Engineer: The surface our nanobody covers is a patch of helices and loops on a UspA-family nucleotide-binding protein, mixing hydrophobic and charged side chains.

The target is: MKVLAPVRYPILEQGRRTLIKAKEIALENEAELVILYVNLFQDGDDIKKIELRREVERLIDGYPAQYIIKEGFLVEEVILDEIVRQNPDLVVLGKNQESKWKRLLKSLIKTEANRYFPNVEKYIKDRADTEIIVVD

The starting nanobody, numbered sequentially rather than by an antibody scheme, is: QVQLVESGGGLVQAGGSLRLSCVVSGSSISINSMGWYRQAPGKQRELVAAISRVSETIYVDSVKGRFTISKDNAKKTVYLQMNSLKPEDTADYFCNLRLFGSDSGSVWGQGTQVTVSS

In silico complex, binder last:
Amino acid sequence: MKVLAPVRYPILEQGRRTLIKAKEIALENEAELVILYVNLFQDGDDIKKIELRREVERLIDGYPAQYIIKEGFLVEEVILDEIVRQNPDLVVLGKNQESKWKRLLKSLIKTEANRYFPNVEKYIKDRADTEIIVVD
Amino acid sequence: QVQLVESGGGLVQAGGSLRLSCVVSGSSISINSMGWYRQAPGKQRELVAAISRVSETIYVDSVKGRFTISKDNAKKTVYLQMNSLKPEDTADYFCNLRLFGSDSGSVWGQGTQVTVSS
Repeated sequence: MKVLAPVRYPILEQGRRTLIKAKEIALENEAELVILYVNLFQDGDDIKKIELRREVERLIDGYPAQYIIKEGFLVEEVILDEIVRQNPDLVVLGKNQESKWKRLLKSLIKTEANRYFPNVEKYIKDRADTEIIVVD
Repeated sequence: QVQLVESGGGLVQAGGSLRLSCVVSGSSISINSMGWYRQAPGKQRELVAAISRVSETIYVDSVKGRFTISKDNAKKTVYLQMNSLKPEDTADYFCNLRLFGSDSGSVWGQGTQVTVSS
């Protein structure tokens, strides 16, 4: 079982609860935990990997995790791309981020994406079946 | 093979306007995010504007209100409309495409020069 949990810096209260929930699920299921740090190009390079990792490790009580950094323009797009790449069984999102991610999926299904990249609608629908755990 | 070709650069007077185009071949742009970057002599390449898969736009502060990014999925083209140009906008402008689902995939064009004179 693989659990994906996105994180942004600074880690605010919703991000804290998301990470704790992801660790609880991973512990209960003896799952692989993947922590996705999302770096936005427009925000510049102002985060230290070591400091972020230390904060996350504290919040998850040292539970073993794979830490990855991915870049993009919108957080929800980075999450979608990583769901595609990792194929996790479960993703833990904050409510605000889940709402943005759902709007992204709806918009991609409605676009002319199939016209230029066949099977994109099926591909997006298949990924929409990934279980999403929402944290308030 | 994915290729990006920029055009529309040139010499323009301060306060003038210019429209850059980036034509993509070998991929769709409807599922990829795209951006415009610029590089002045002796400086690092910097983001100017980006457009998401769903046409959400992002601008750096120095160009907000003056530049507009847009795209035409049918023509596989992304545009940068540059208004109220300033000498500090002088740079090589590069189109960038980030490939959907590809690990670390990013494609760059060869660039188009914009020169803004006083």

Analyst: The structures here are computed, so every effect on binding is a prediction, not a measurement.

Engineer: The starting design is our reference. Its S28, in CDR1, rests against target Y116. What does S28G do?

Analyst: The predicted effect is negative. The mutant has no reliable pose, though losing the side chain beside Y116 may contribute.

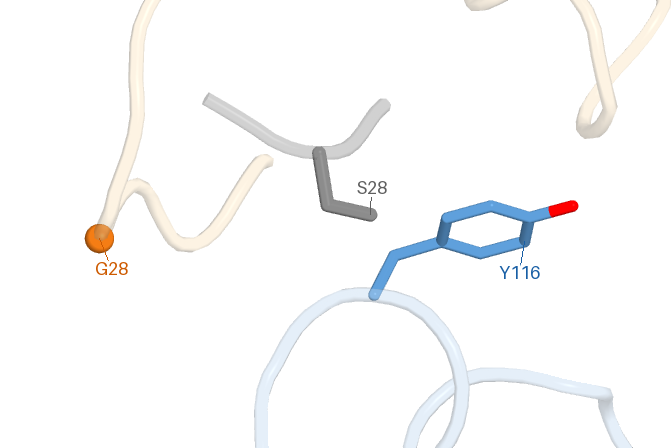
S28G overlaid on the reference pose near target Y116, with the old side chain gray, the new residue orange and the target blue. Only one of the repeated predictions is pictured each time, with dashes for its possible hydrogen bonds; the discussion ignores those that don't recur across predictions.

Engineer: And S52Q/R98N? S52 in CDR2 touches target L74, while R98 in CDR3 lies against target F41 and F73.

Analyst: Predicted binding is sharply reduced. The placement is uncertain, and I can't separate the two swaps.

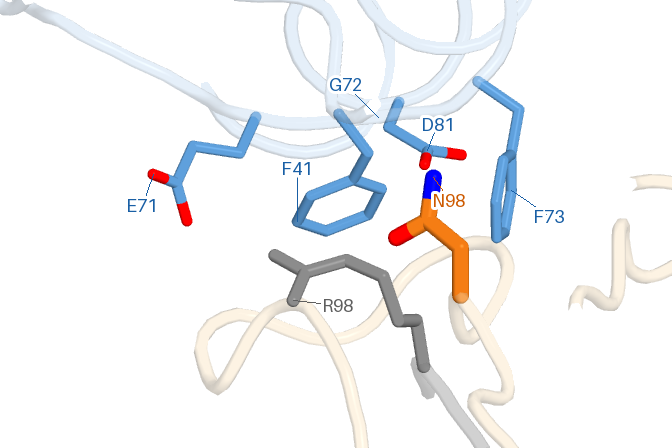
R98N with target F41, F73 and D81.

Engineer: What about I31L/R98Q? I31 in CDR1 contacts target A113, F117 and V120, and R98 still meets F41 and F73.

Analyst: This outperforms in silico and becomes the reference. L31 keeps F117 and V120, Q98 keeps F41, and binder S28 loses its contact with Y116. That doesn't explain the gain, although leucine might fit better, or a neutral glutamine might suit the aromatic surroundings.

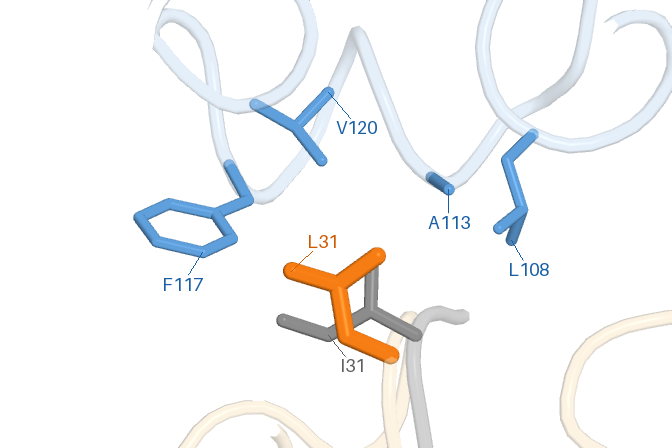
I31L with target A113, F117 and V120.

Engineer: Next is G35H/R53V/F100M. G35 in CDR1 grazes target F73. R53 in CDR2 forms salt bridges with target E77 and D81, and F100 in CDR3 contacts target L80, D81, V84 and Y123.

Analyst: The modelled interface deteriorates badly, leaving no dependable pose. Removing the positive charge and the aromatic ring could both cost something, as could crowding position 35.

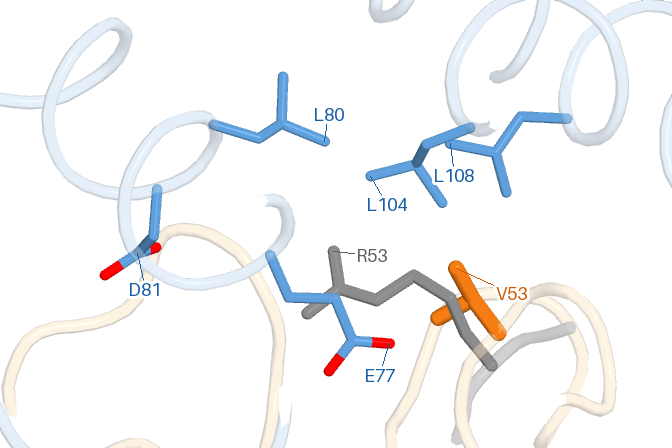
R53V with target E77, D81 and L108.

Engineer: What if F100L alone replaces the ring lying against L80, D81, V84 and Y123?

Analyst: It is expected to hurt. Leucine only brushes L80 and D81, and no longer reaches V84 or Y123. It is still hydrophobic, but apparently too small to span this patch.

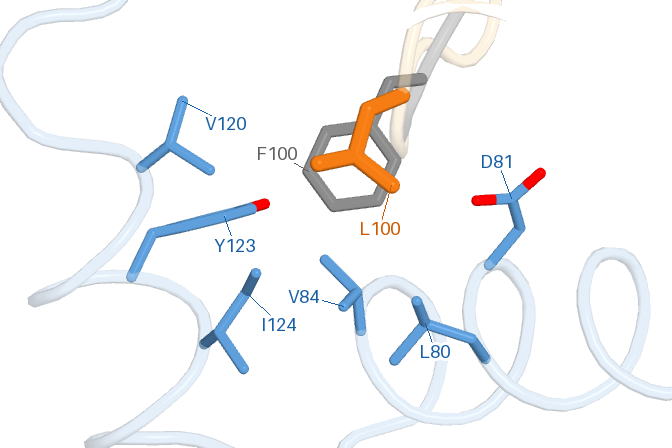
F100L with target L80, D81, V84 and Y123.

Engineer: V54 in CDR2 sits against target L104, S107 and L108. How does V54F fare?

Analyst: It underperforms in silico by a wide margin. No convincing pose emerges, so it is only an inference that the ring is too bulky for this spot.

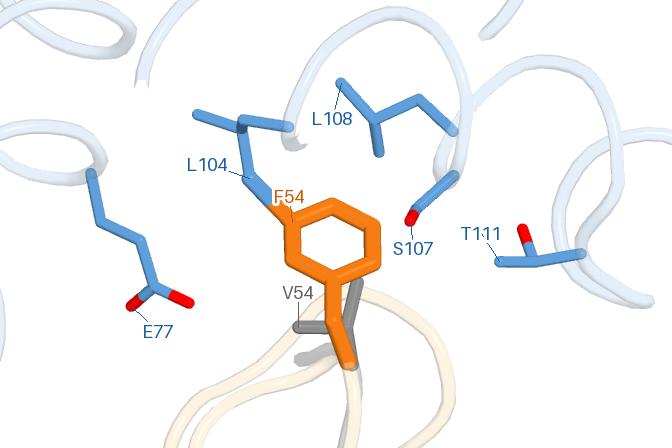
V54F with target L104, S107 and L108.

Engineer: Then G35N/F100L, changing the glycine near target F73 and the ring that reaches target Y123?

Analyst: The predicted effect is strongly negative, and the pose is unresolved. The drop is larger than for F100L alone, suggesting that asparagine at 35 adds a penalty.

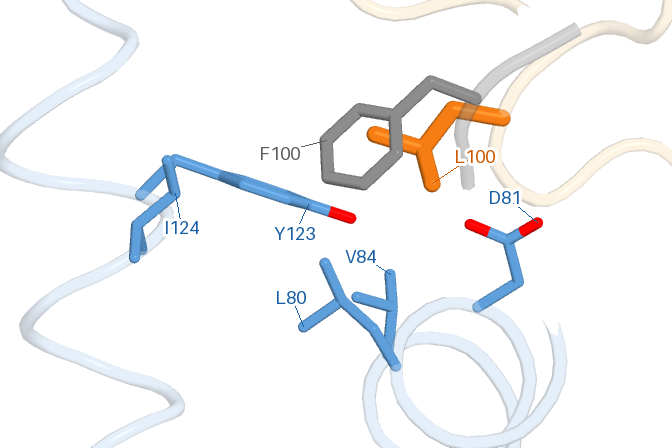
F100L with target L80, V84 and Y123.

Engineer: What happens with S52K/S102D? S52 touches target L74, and S102 in CDR3 makes a backbone hydrogen bond with target R85.

Analyst: Predicted binding is reduced. Lysine near E77 and aspartate near R85 sound complementary, but there is no trustworthy pose to show either pairing, or which swap is responsible.

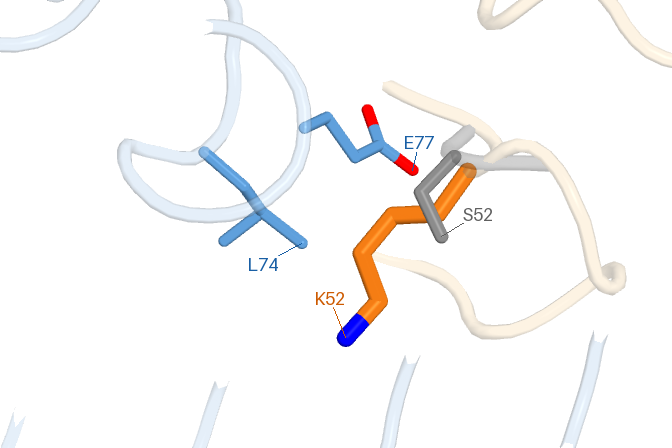
S52K with target L74 and E77.

Engineer: Consider S33Q/D103Q. S33 in CDR1 touches target F73 and hydrogen-bonds to target E77. D103 in CDR3 has a salt bridge with target R85.

Analyst: The pair is expected to hurt. Q33 bonds to the F73 backbone and touches F73 and E77, but Q103 makes no lasting contact. Losing the salt bridge or the bond to E77 may outweigh the new bond.

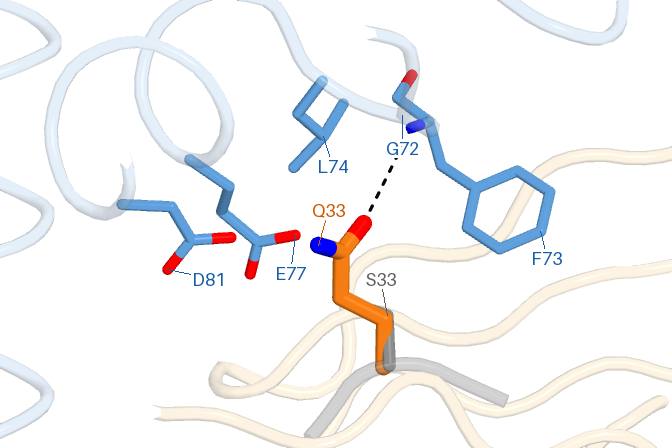
S33Q with target F73 and E77.

Engineer: S30 in CDR1 touches only target A113. What comes of S30Y?

Analyst: The modelled interface improves greatly, making this the reference. Y30 nestles among L108, A113, Y116, F117 and V120 and hydrogen-bonds to the backbones of S107 and L108. Binder L31 also gains L108 and Y123. Tyrosine probably suits the site because its ring covers hydrophobic surface while its hydroxyl reaches polar backbone.

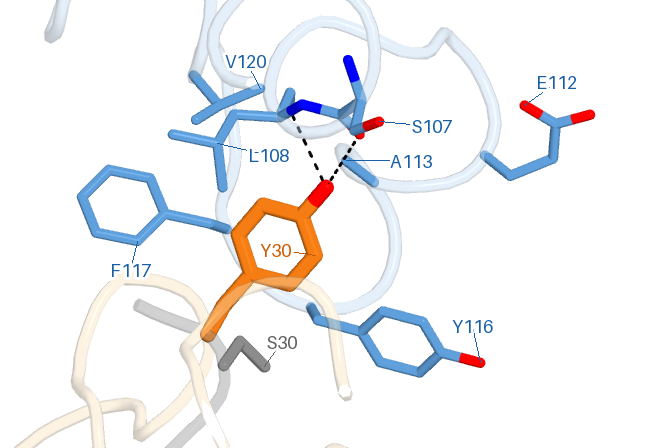
S30Y with target S107, L108, A113, Y116, F117 and V120.

Engineer: S52T adds a methyl group to the serine touching target L74. What is the effect?

Analyst: Predicted binding is greatly reduced. T52 still touches L74, but binder Y30 loses its packing against L108 and V120, and L31 loses L108. Even a little extra bulk here may shift the binder, consistent with the glutamine and lysine mutants.

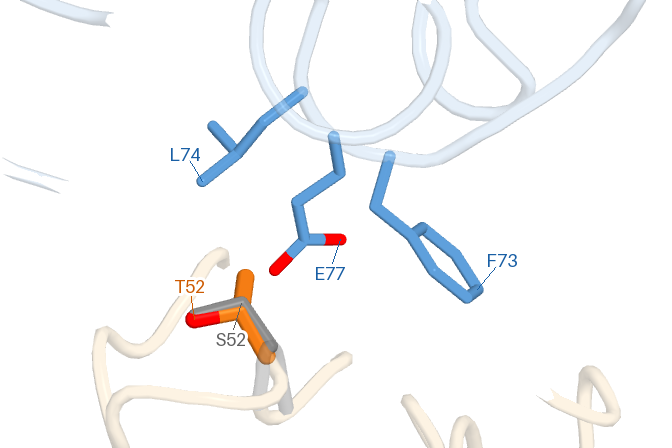
S52T with target F73, L74 and E77.

Engineer: How about R53I/E56N/G101A? R53 pairs with target E77 and D81, E56 in CDR2 sits near the like-charged target E76, and G101 in CDR3 skims target D81, V84 and R85.

Analyst: It falls far short of the reference in silico. N56 removes the like-charge pairing and touches L74, while A101 gains a backbone hydrogen bond with D81 and contact with V84. However, I53 forms neither salt bridge, which may outweigh those additions.

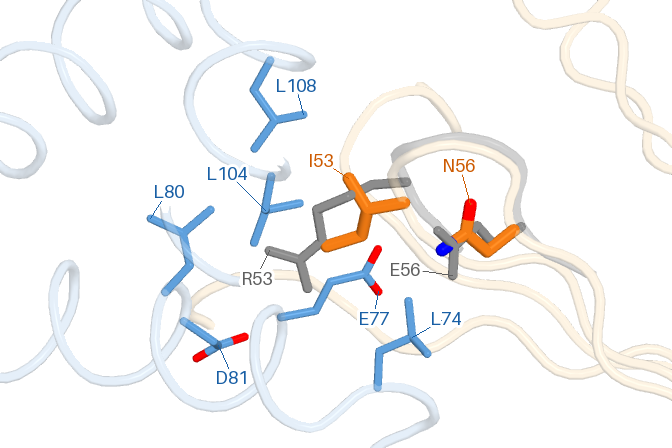
R53I and E56N with target L74, E77 and D81.

Engineer: And R53I by itself? Besides its salt bridges, R53 touches target L108 and has a backbone hydrogen bond with E77.

Analyst: The predicted effect is again strongly negative. I53 keeps the backbone bond and touches E77, L104 and L108, but both salt bridges vanish, and binder Y30 loses its hold on L108. Hydrophobic contact seems a poor substitute for a positive charge facing two acids.

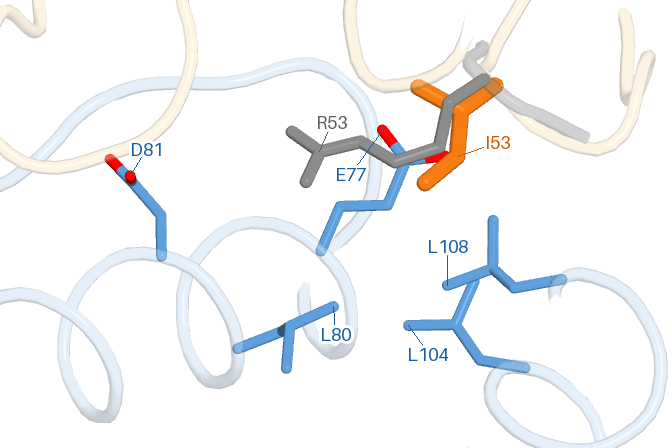
R53I with target E77, D81, L104 and L108.

Engineer: Now M34A/G101A/G105P. M34 in CDR1 just grazes target F73, G101 skims D81, V84 and R85, and G105 in CDR3 has no consistent target contact.

Analyst: Predicted binding is improved, and all three swaps enter the reference. A101 makes a backbone hydrogen bond with D81 and fits against D81 and V84. A34 still grazes F73, and P105 stays clear of the target. Binder S33 loses its bond to E77, and R53 its contact with L108. Replacing two glycines may steady CDR3, but no swap can be credited alone.

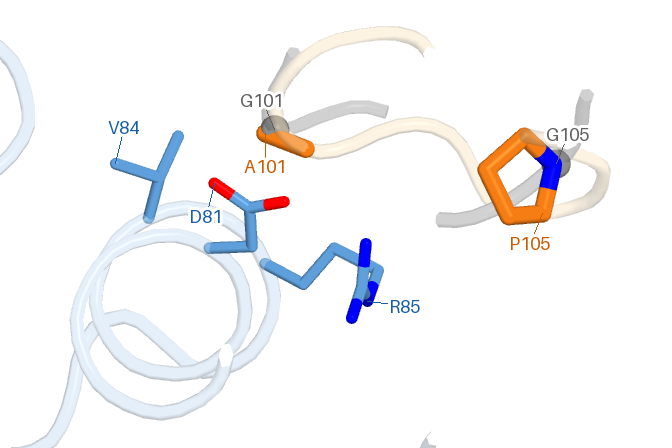
G101A and G105P with target D81, V84 and R85.

Engineer: In this reference, S28 hydrogen-bonds to the backbone of target Y116. What would S28I do?

Analyst: It is expected to hurt considerably. I28 makes no stable contact, and binder Y30 loses both backbone bonds and its contact with V120, despite gains by R53, F100 and D103. Since neither isoleucine nor glycine has a hydroxyl, serine's may help position CDR1.

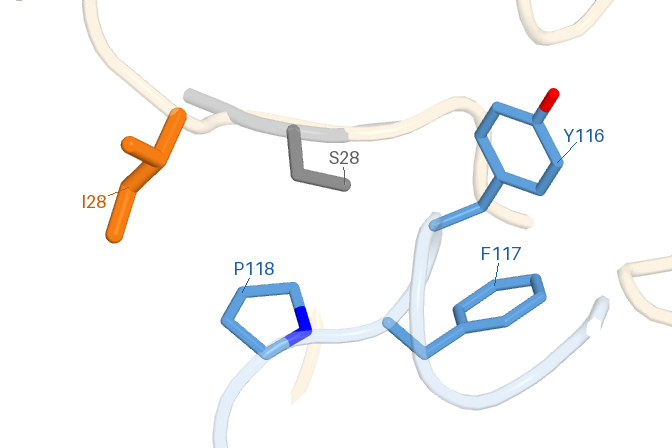
S28I with target Y116, F117 and P118.

Engineer: And G35L/D103T? G35 lightly touches target F73, and D103 now only brushes target R85.

Analyst: The modelled interface deteriorates markedly. L35 reaches F41 and T103 still brushes R85, but binder Y30 loses its bond to S107, framework L47 loses F73, and A101 loses its packing against D81. Crowding at 35 would fit the histidine and asparagine mutants too, though that position never changes alone.

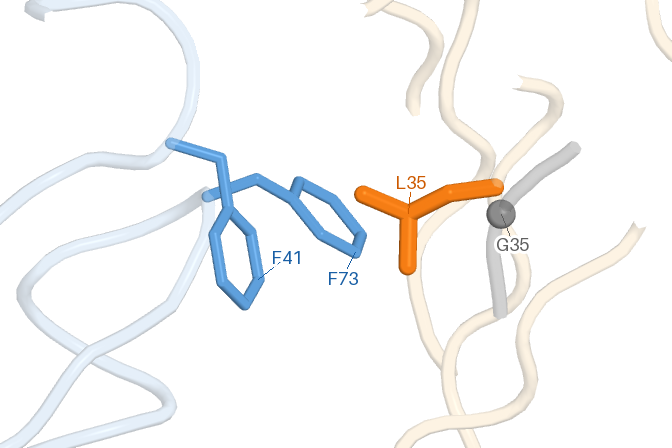
G35L with target F41 and F73.

Engineer: Which design is best overall?

Analyst: The one carrying S30Y/I31L/M34A/R98Q/G101A/G105P. Its predicted binding is greatly improved over the start, and its modelled interface is confident.

Its sequence is: QVQLVESGGGLVQAGGSLRLSCVVSGSSIYLNSAGWYRQAPGKQRELVAAISRVSETIYVDSVKGRFTISKDNAKKTVYLQMNSLKPEDTADYFCNLQLFASDSPSVWGQGTQVTVSS

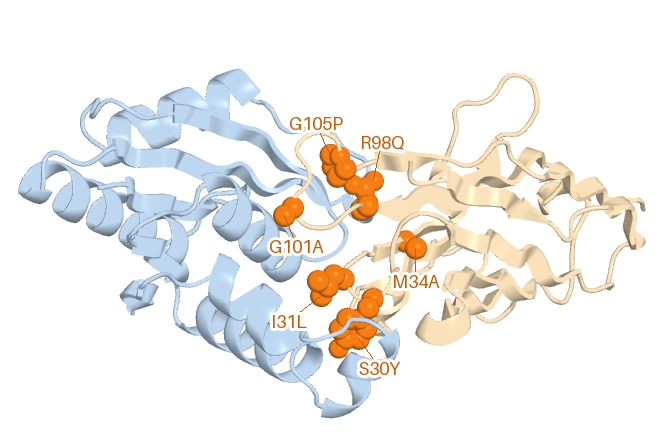
The final complex, with the target pale blue, the binder pale orange and side chains differing from the start as orange spheres.

Engineer: So what does this target want from a binder?

Analyst: The predictions favor tyrosine at binder position 30, with leucine at 31, covering the hydrophobic patch around target L108, F117 and V120. They favor arginine at 53 facing target E77 and D81, and phenylalanine at 100 spanning target L80, V84 and Y123. Binder S33, L47, A50, I58 and Q98 cover the target's F41, Q42 and F73, while A101 and S102 make backbone bonds with its D81 and R85.

They also favor keeping serine at 28 and 52, valine at 54 and, less certainly, glycine at 35. Avoid enlarging those small residues, trading the charge at 53 for a hydrophobic side chain, or shrinking the ring at 100. Be wary of new contacts that come at the expense of Y30's.